# Reading the interface of a helical minibinder

The starting design is an 89-residue minibinder that rests its third, fourth and fifth helices, along with a connecting loop, against a helix-turn-helix DNA binding domain protein.

The target sequence: MAEPRTLADVVERVVTLAHHDPDAAPVVSAAHGHKAPHILDGQPNTMIAGVLELGPALERGLSWNVAPASTLLRSLNHRWATPADVARAEWLDRVVEAEQSGATRLDAIRAAGEVPR

The starting binder: SMTLEEIKRKLKKIFKESDVEISDEEAESIAKKFKKLLKSGSAAQIKNGFKDLDDDEDYQDLLDQLGELIGDNKKARKALFALQVEVFQ

The binder's helix 5 lies along a hydrophobic patch that includes the target's L58, W64, L72 and L76. Helix 3 also reaches W64, while the loop and helix 4 meet the target's T71, R74, S75 and N77. Every structure and binding effect here comes from a computer model, and none is measured. Each mutant is compared with the baseline, meaning the best design so far.

## Helix 5 and its neighbours

The binder's R77 lies against the target's L76 and hydrogen-bonds to its backbone. Is the R77→Y mutant predicted to bind at least as well as the baseline? No, it falls short. The model cannot place it reliably on the target. Tyrosine is shorter and stiffer than arginine, so it may be unable to offer a hydrogen bond in the same spot.

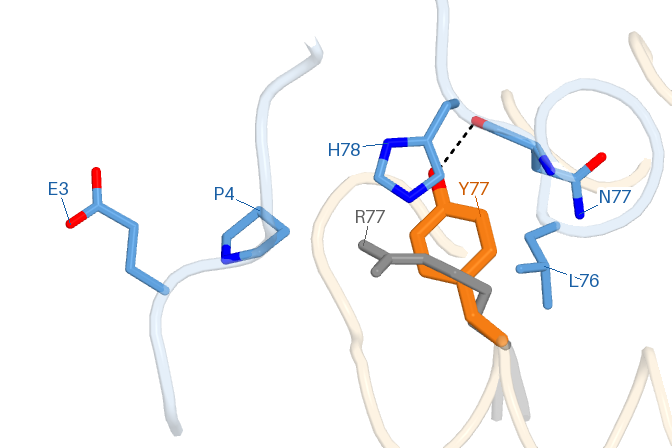
R77→Y near the target's L76, N77 and H78, with the old side chain gray, the new one orange and target residues blue. These views use one predicted model apiece and draw its polar contacts as dashes; the text follows the consensus of the predictions, so the two can differ.

The binder's F81 nestles among the target's L58, W64, L72, S75 and L76. Does F81→L hurt or help predicted binding? Neither, and the baseline stays. Leucine reaches only L58, W64 and L76, but that appears to be enough, suggesting that the patch accepts a hydrophobic side chain without a ring.

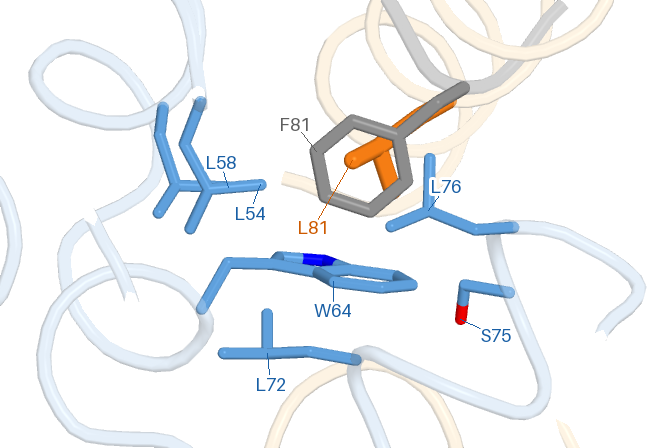
F81→L among the target's L58, W64, L72 and L76.

One turn along, the binder's Q84 leans on the target's W64 and hydrogen-bonds to the backbone of S75. What does Q84→Y do to modelled binding? It impairs it, and no dependable bound arrangement emerges. A bulky ring probably cannot copy a slender amide that both lies against tryptophan and bonds to a nearby backbone.

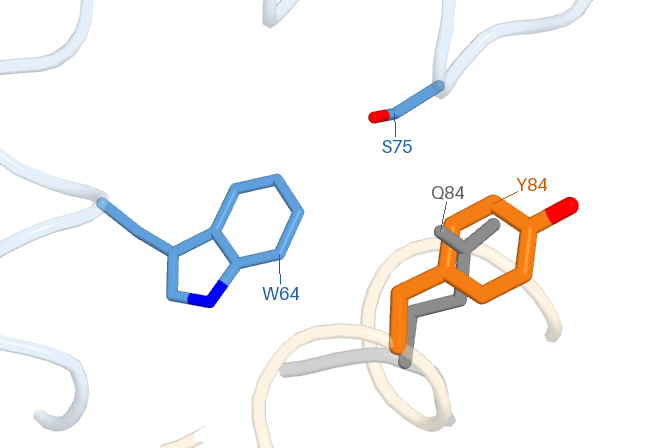
Q84→Y beside the target's W64 and S75.

R77→E reverses the charge of the binder residue that bonds to the backbone of the target's L76. Is it true that this makes a weaker predicted binder? It is, and the mutant's position on the target becomes uncertain. Arginine can donate a hydrogen bond to a backbone carbonyl, whereas charged glutamate cannot. As with tyrosine, losing a long, flexible donor may be the cost.

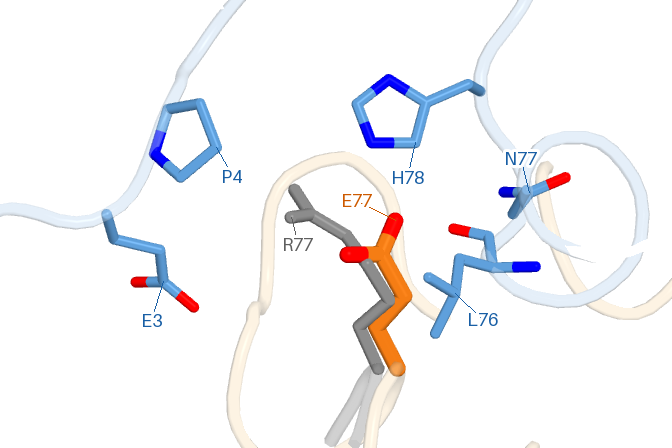
R77→E near the target's L76, N77 and H78.

On helix 4, the binder's Y59 hydrogen-bonds to the target's S75. Would Y59→L make a stronger or a weaker candidate? Weaker, the prediction suggests, with no trustworthy complex to inspect. Leucine has neither tyrosine's reach nor its hydroxyl, and either loss could matter.

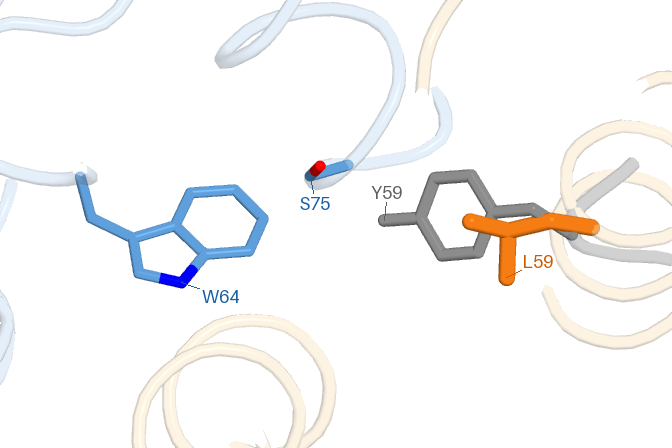
Y59→L near the target's W64 and S75.

F81→M puts a flexible chain in place of the binder's ring in the hydrophobic patch. Is this mutant expected to meet the baseline's standard? Yes, it roughly matches it, though it is not carried forward. Methionine settles against the target's L54, L72 and L76, again suggesting some freedom in how the patch is filled. The binder's Y59 loses its bond to the target's S75, so that bond is not indispensable in every setting.

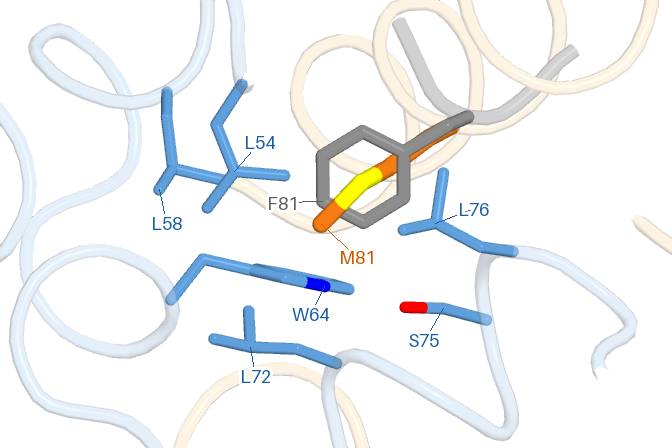
F81→M among the target's L54, W64, L72 and L76.

In the loop before helix 5, the binder's D72 only grazes the target's R5. Does D72→E help or hurt in the model? It does neither, and is not kept. Glutamate makes no lasting contact with the target, so extra length on this peripheral acid seems to count for little.

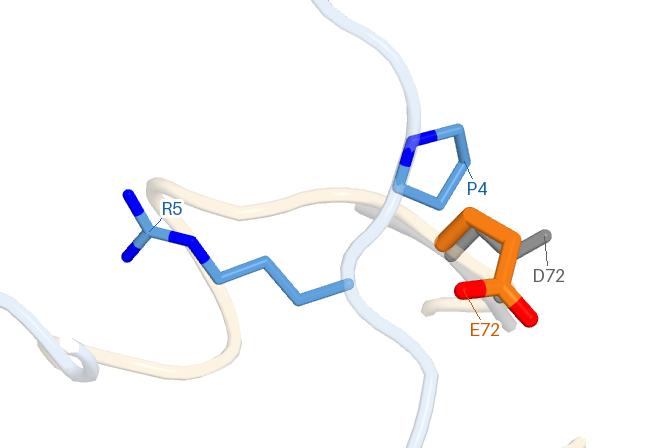
D72→E near the target's P4 and R5.

Back at the binder's F81, between the target's W64 and its leucines, how would you describe predicted binding after F81→I? It is impaired, and the model finds no convincing placement. Isoleucine has the same atoms as leucine but branches right beside the backbone. That shape is less comfortable in a helix and may fit the patch poorly.

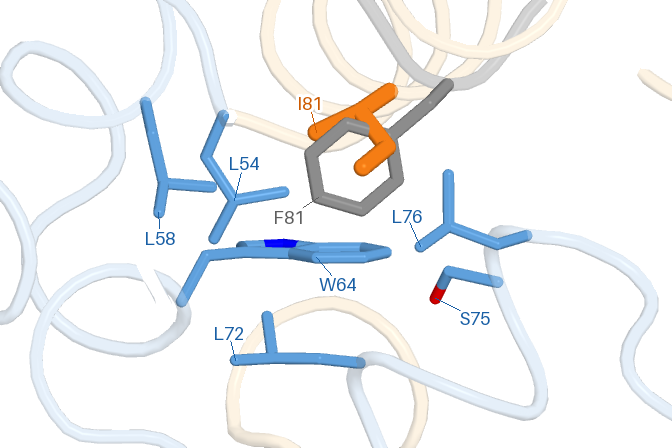
F81→I with the target's L58, W64, L72 and L76.

F81→V sets a smaller hydrophobic residue against the same target patch. True or false: is the binder predicted to weaken? True, and its placement is again unresolved. Valine shares isoleucine's early branch and is shorter still. Since leucine and methionine are tolerated, shape seems to matter here as well as hydrophobicity.

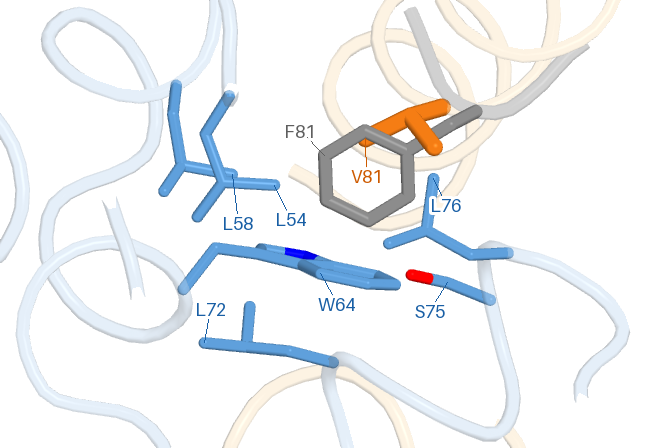
F81→V with the target's L58, W64, L72 and L76.

Y59→N gives the binder a small polar side chain where tyrosine bonds to the target's S75. Is this a stronger or a weaker candidate? Weaker, by the model's reckoning, and it yields no reliable bound structure. Asparagine can form hydrogen bonds, but like leucine it is probably too short to span the gap.

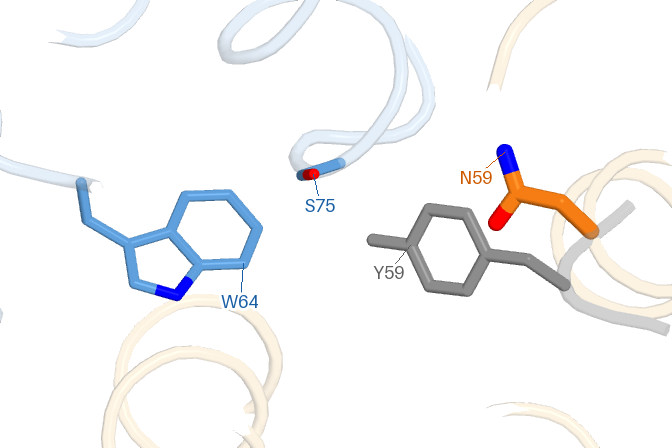
Y59→N near the target's W64 and S75.

## Helix 3 and the target's N-terminal end

The binder's S42, on helix 3, has no persistent contact with the target. Is the S42→F mutant predicted to be at least as good as the baseline? Yes, it surpasses it by a wide margin and becomes the new baseline.

The phenylalanine makes no persistent target contact either. Elsewhere, the binder's F50 gains packing against the target's S63 and A67, and the binder's K78 meets the target's E3. The new ring may steady helix 3 and the following loop, but the contacts do not establish a cause.

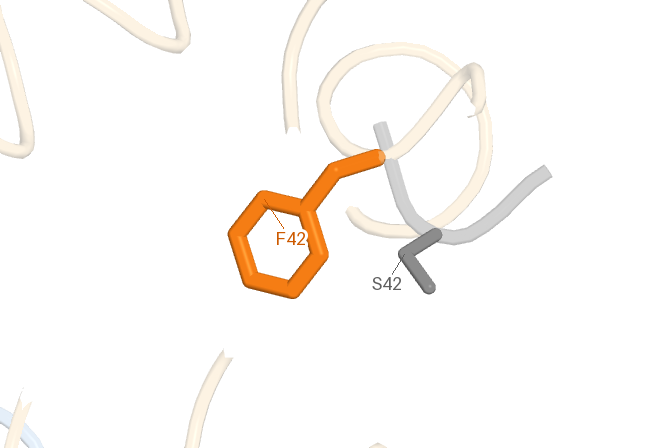
S42→F, with no target residue close enough to be drawn.

Near the start of helix 5, the binder's K74 rests against the target's E3. Does K74→Y hurt or help predicted binding? It helps greatly, and the baseline now carries both S42→F and K74→Y.

Tyrosine packs against the target's E3 and P4 and hydrogen-bonds to the backbone of L52. The binder's R77 also picks up the target's N77, while the binder's K78 lets go of E3. Aromatic rings sit well against proline, and with a hydroxyl at its tip this one probably grips two separate stretches of the target at once.

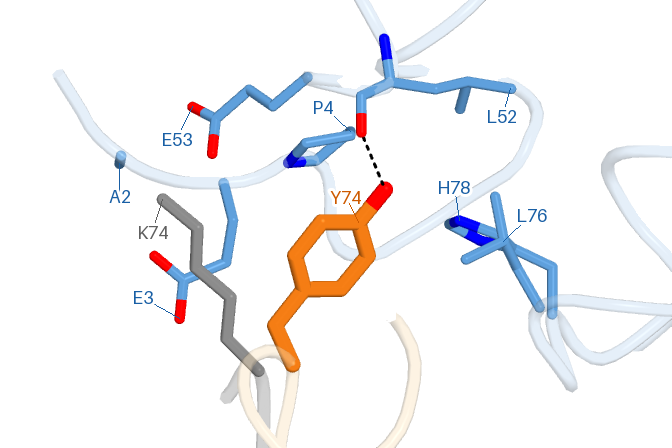
K74→Y with the target's E3, P4 and L52.

## The central contacts and their surroundings

In this baseline, the binder's F81 touches the target's L54 as well as L58, W64, L72, S75 and L76. What is the computed effect of F81→L now? Binding is essentially unchanged, and phenylalanine stays. Leucine contacts just W64 and L76, a reminder that fewer contacts need not mean weaker predicted binding.

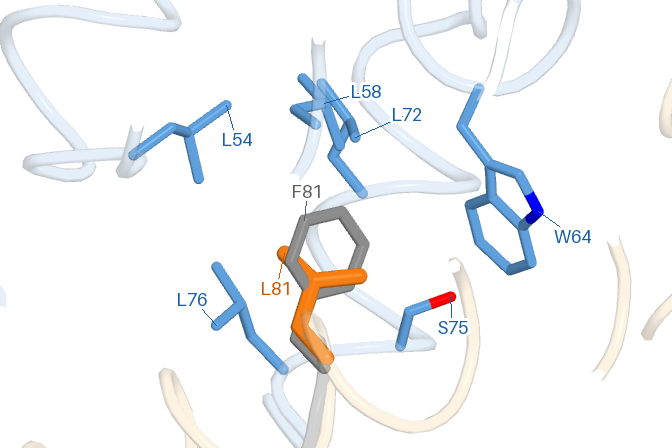
F81→L on the updated baseline, among the target's L54, W64 and L76.

Y59→F removes only the hydroxyl through which the binder's tyrosine bonds to the target's S75. Is it true that predicted binding weakens? Yes, it does. The ring now merely brushes S75, and the binder's R77 loses the target's N77. A new hydrogen bond from the binder's Q84 to S75 does not make up the difference. Together with the leucine and asparagine mutants, this suggests that the site favors a polar tip held out on a long side chain.

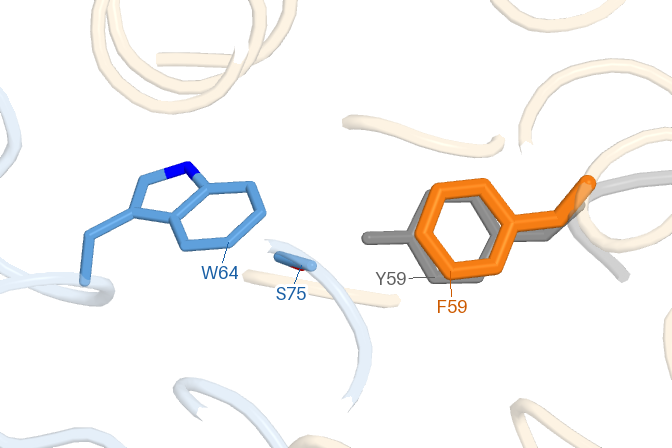
Y59→F near the target's W64 and S75.

The binder's N48, on helix 3, stays out of steady contact with the target. Would N48→E give a stronger or a weaker candidate? A weaker one, the model indicates. Glutamate does not engage the target either. The binder's D64 gains a salt bridge to the target's R79, while the binder's Q84 comes away from the target's W64. The effect seems indirect, and these shifts do not clearly explain it.

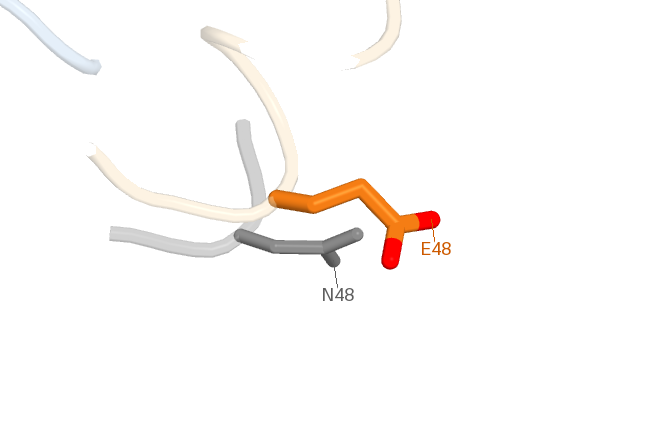
N48→E, with no target residue near enough to be shown.

On the same helix, the binder's I46 presses against the target's W64. Does the I46→P mutant reach the baseline's predicted level? No, it falls far short. Proline hardly touches the target, only skimming S63, and the binder's F50 loses the target's P68. Besides giving up the tryptophan contact, proline lacks a backbone NH and probably distorts the helix.

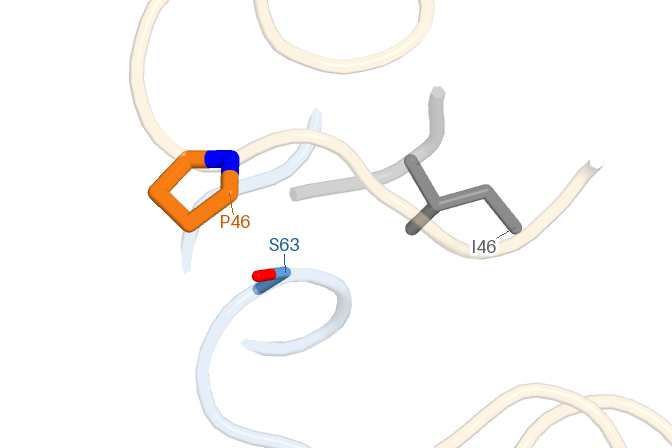
I46→P near the target's S63, with the old binder laid onto the new pose.

The binder's Y74 covers the target's E3 and P4 and bonds to the backbone of L52. Does Y74→N help or hurt modelled binding? It hurts badly. Asparagine makes only glancing contact with the target's A2 and E53, and the binder shifts position.

The binder's Y59 and Q60 now engage the target's N77, and the binder's R77 meets the target's P4, but the binder's F50 loses the target's S63, W64 and A67. Tyrosine thus seems to be an anchor that neither this short amide nor the original lysine can equal.

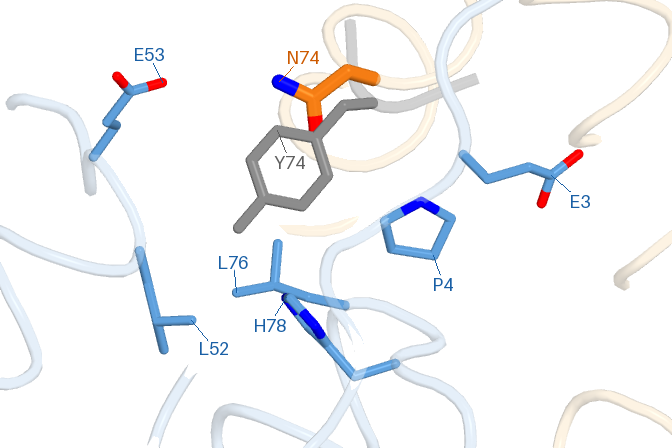
Y74→N with the target's E3, P4, L52 and E53.

I46→M offers the target's W64 a different hydrophobic partner in place of the binder's isoleucine. How does predicted binding respond? It is impaired, although methionine still packs on W64, so the contacts alone do not account for the result. Isoleucine's compact shape may simply fit better, in contrast to binder position 81, where methionine is the better tolerated of the two.

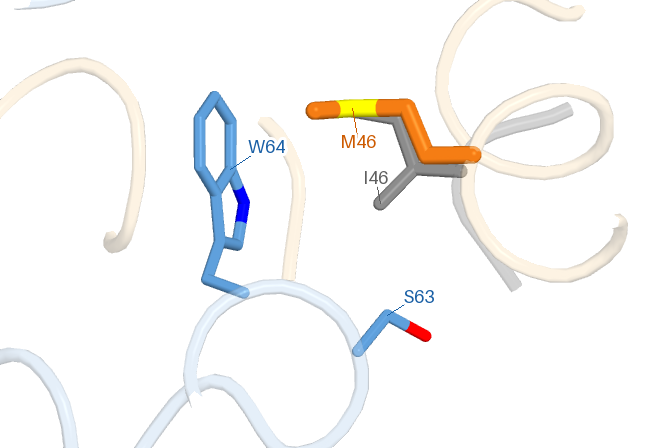
I46→M beside the target's S63 and W64.

In the present baseline, the binder's R77 lies against the target's L76 and N77. True or false: does R77→Y make this design a weaker predicted binder? True, and by a large margin. Tyrosine packs on the target's N77 and H78 but leaves L76, and the binder's F50 loses the target's S63 and P68. As the earlier substitutions here suggest, arginine's long, flexible chain appears well suited to reaching L76.

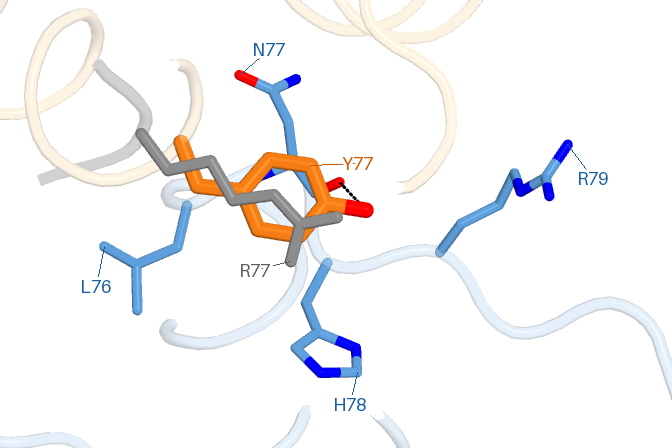
R77→Y with the target's L76, N77 and H78.

## What the target favors

The best design overall carries S42→F and K74→Y. It is predicted to bind far better than the start, and its interface is modelled with confidence.

Its sequence: SMTLEEIKRKLKKIFKESDVEISDEEAESIAKKFKKLLKSGFAAQIKNGFKDLDDDEDYQDLLDQLGELIGDNYKARKALFALQVEVFQ

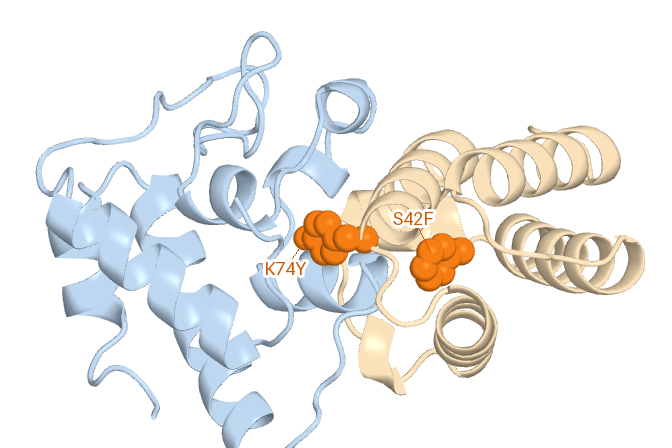
The whole final complex, with the target pale blue, the binder pale orange and the side chains that differ from the start as orange spheres.

The predictions favor a hydrophobic cluster around the target's W64, supplied by the binder's I46, F50, F81, V85 and F88. Binder position 46 does best with isoleucine, while position 81 accepts phenylalanine, leucine or methionine. Phenylalanine at binder position 42 is favored too, apparently through an indirect effect.

Around that cluster, the model prefers side chains that combine reach with a polar end. On the binder, these are tyrosine at 74 for the target's E3, P4 and L52, tyrosine at 59 and glutamine at 84 for the target's S75, and arginine at 77 for the target's L76 and N77. Salt bridges from the binder's D54 and K78 to the target's R74 and E53, respectively, are also present, though no mutant tests them.

In the binder, the predictions argue against isoleucine or valine at 81, proline or methionine at 46, tyrosine or glutamate at 77, tyrosine at 84 and glutamate at 48. They also disfavor shortening either tyrosine at 59 or 74, or removing the hydroxyl at 59.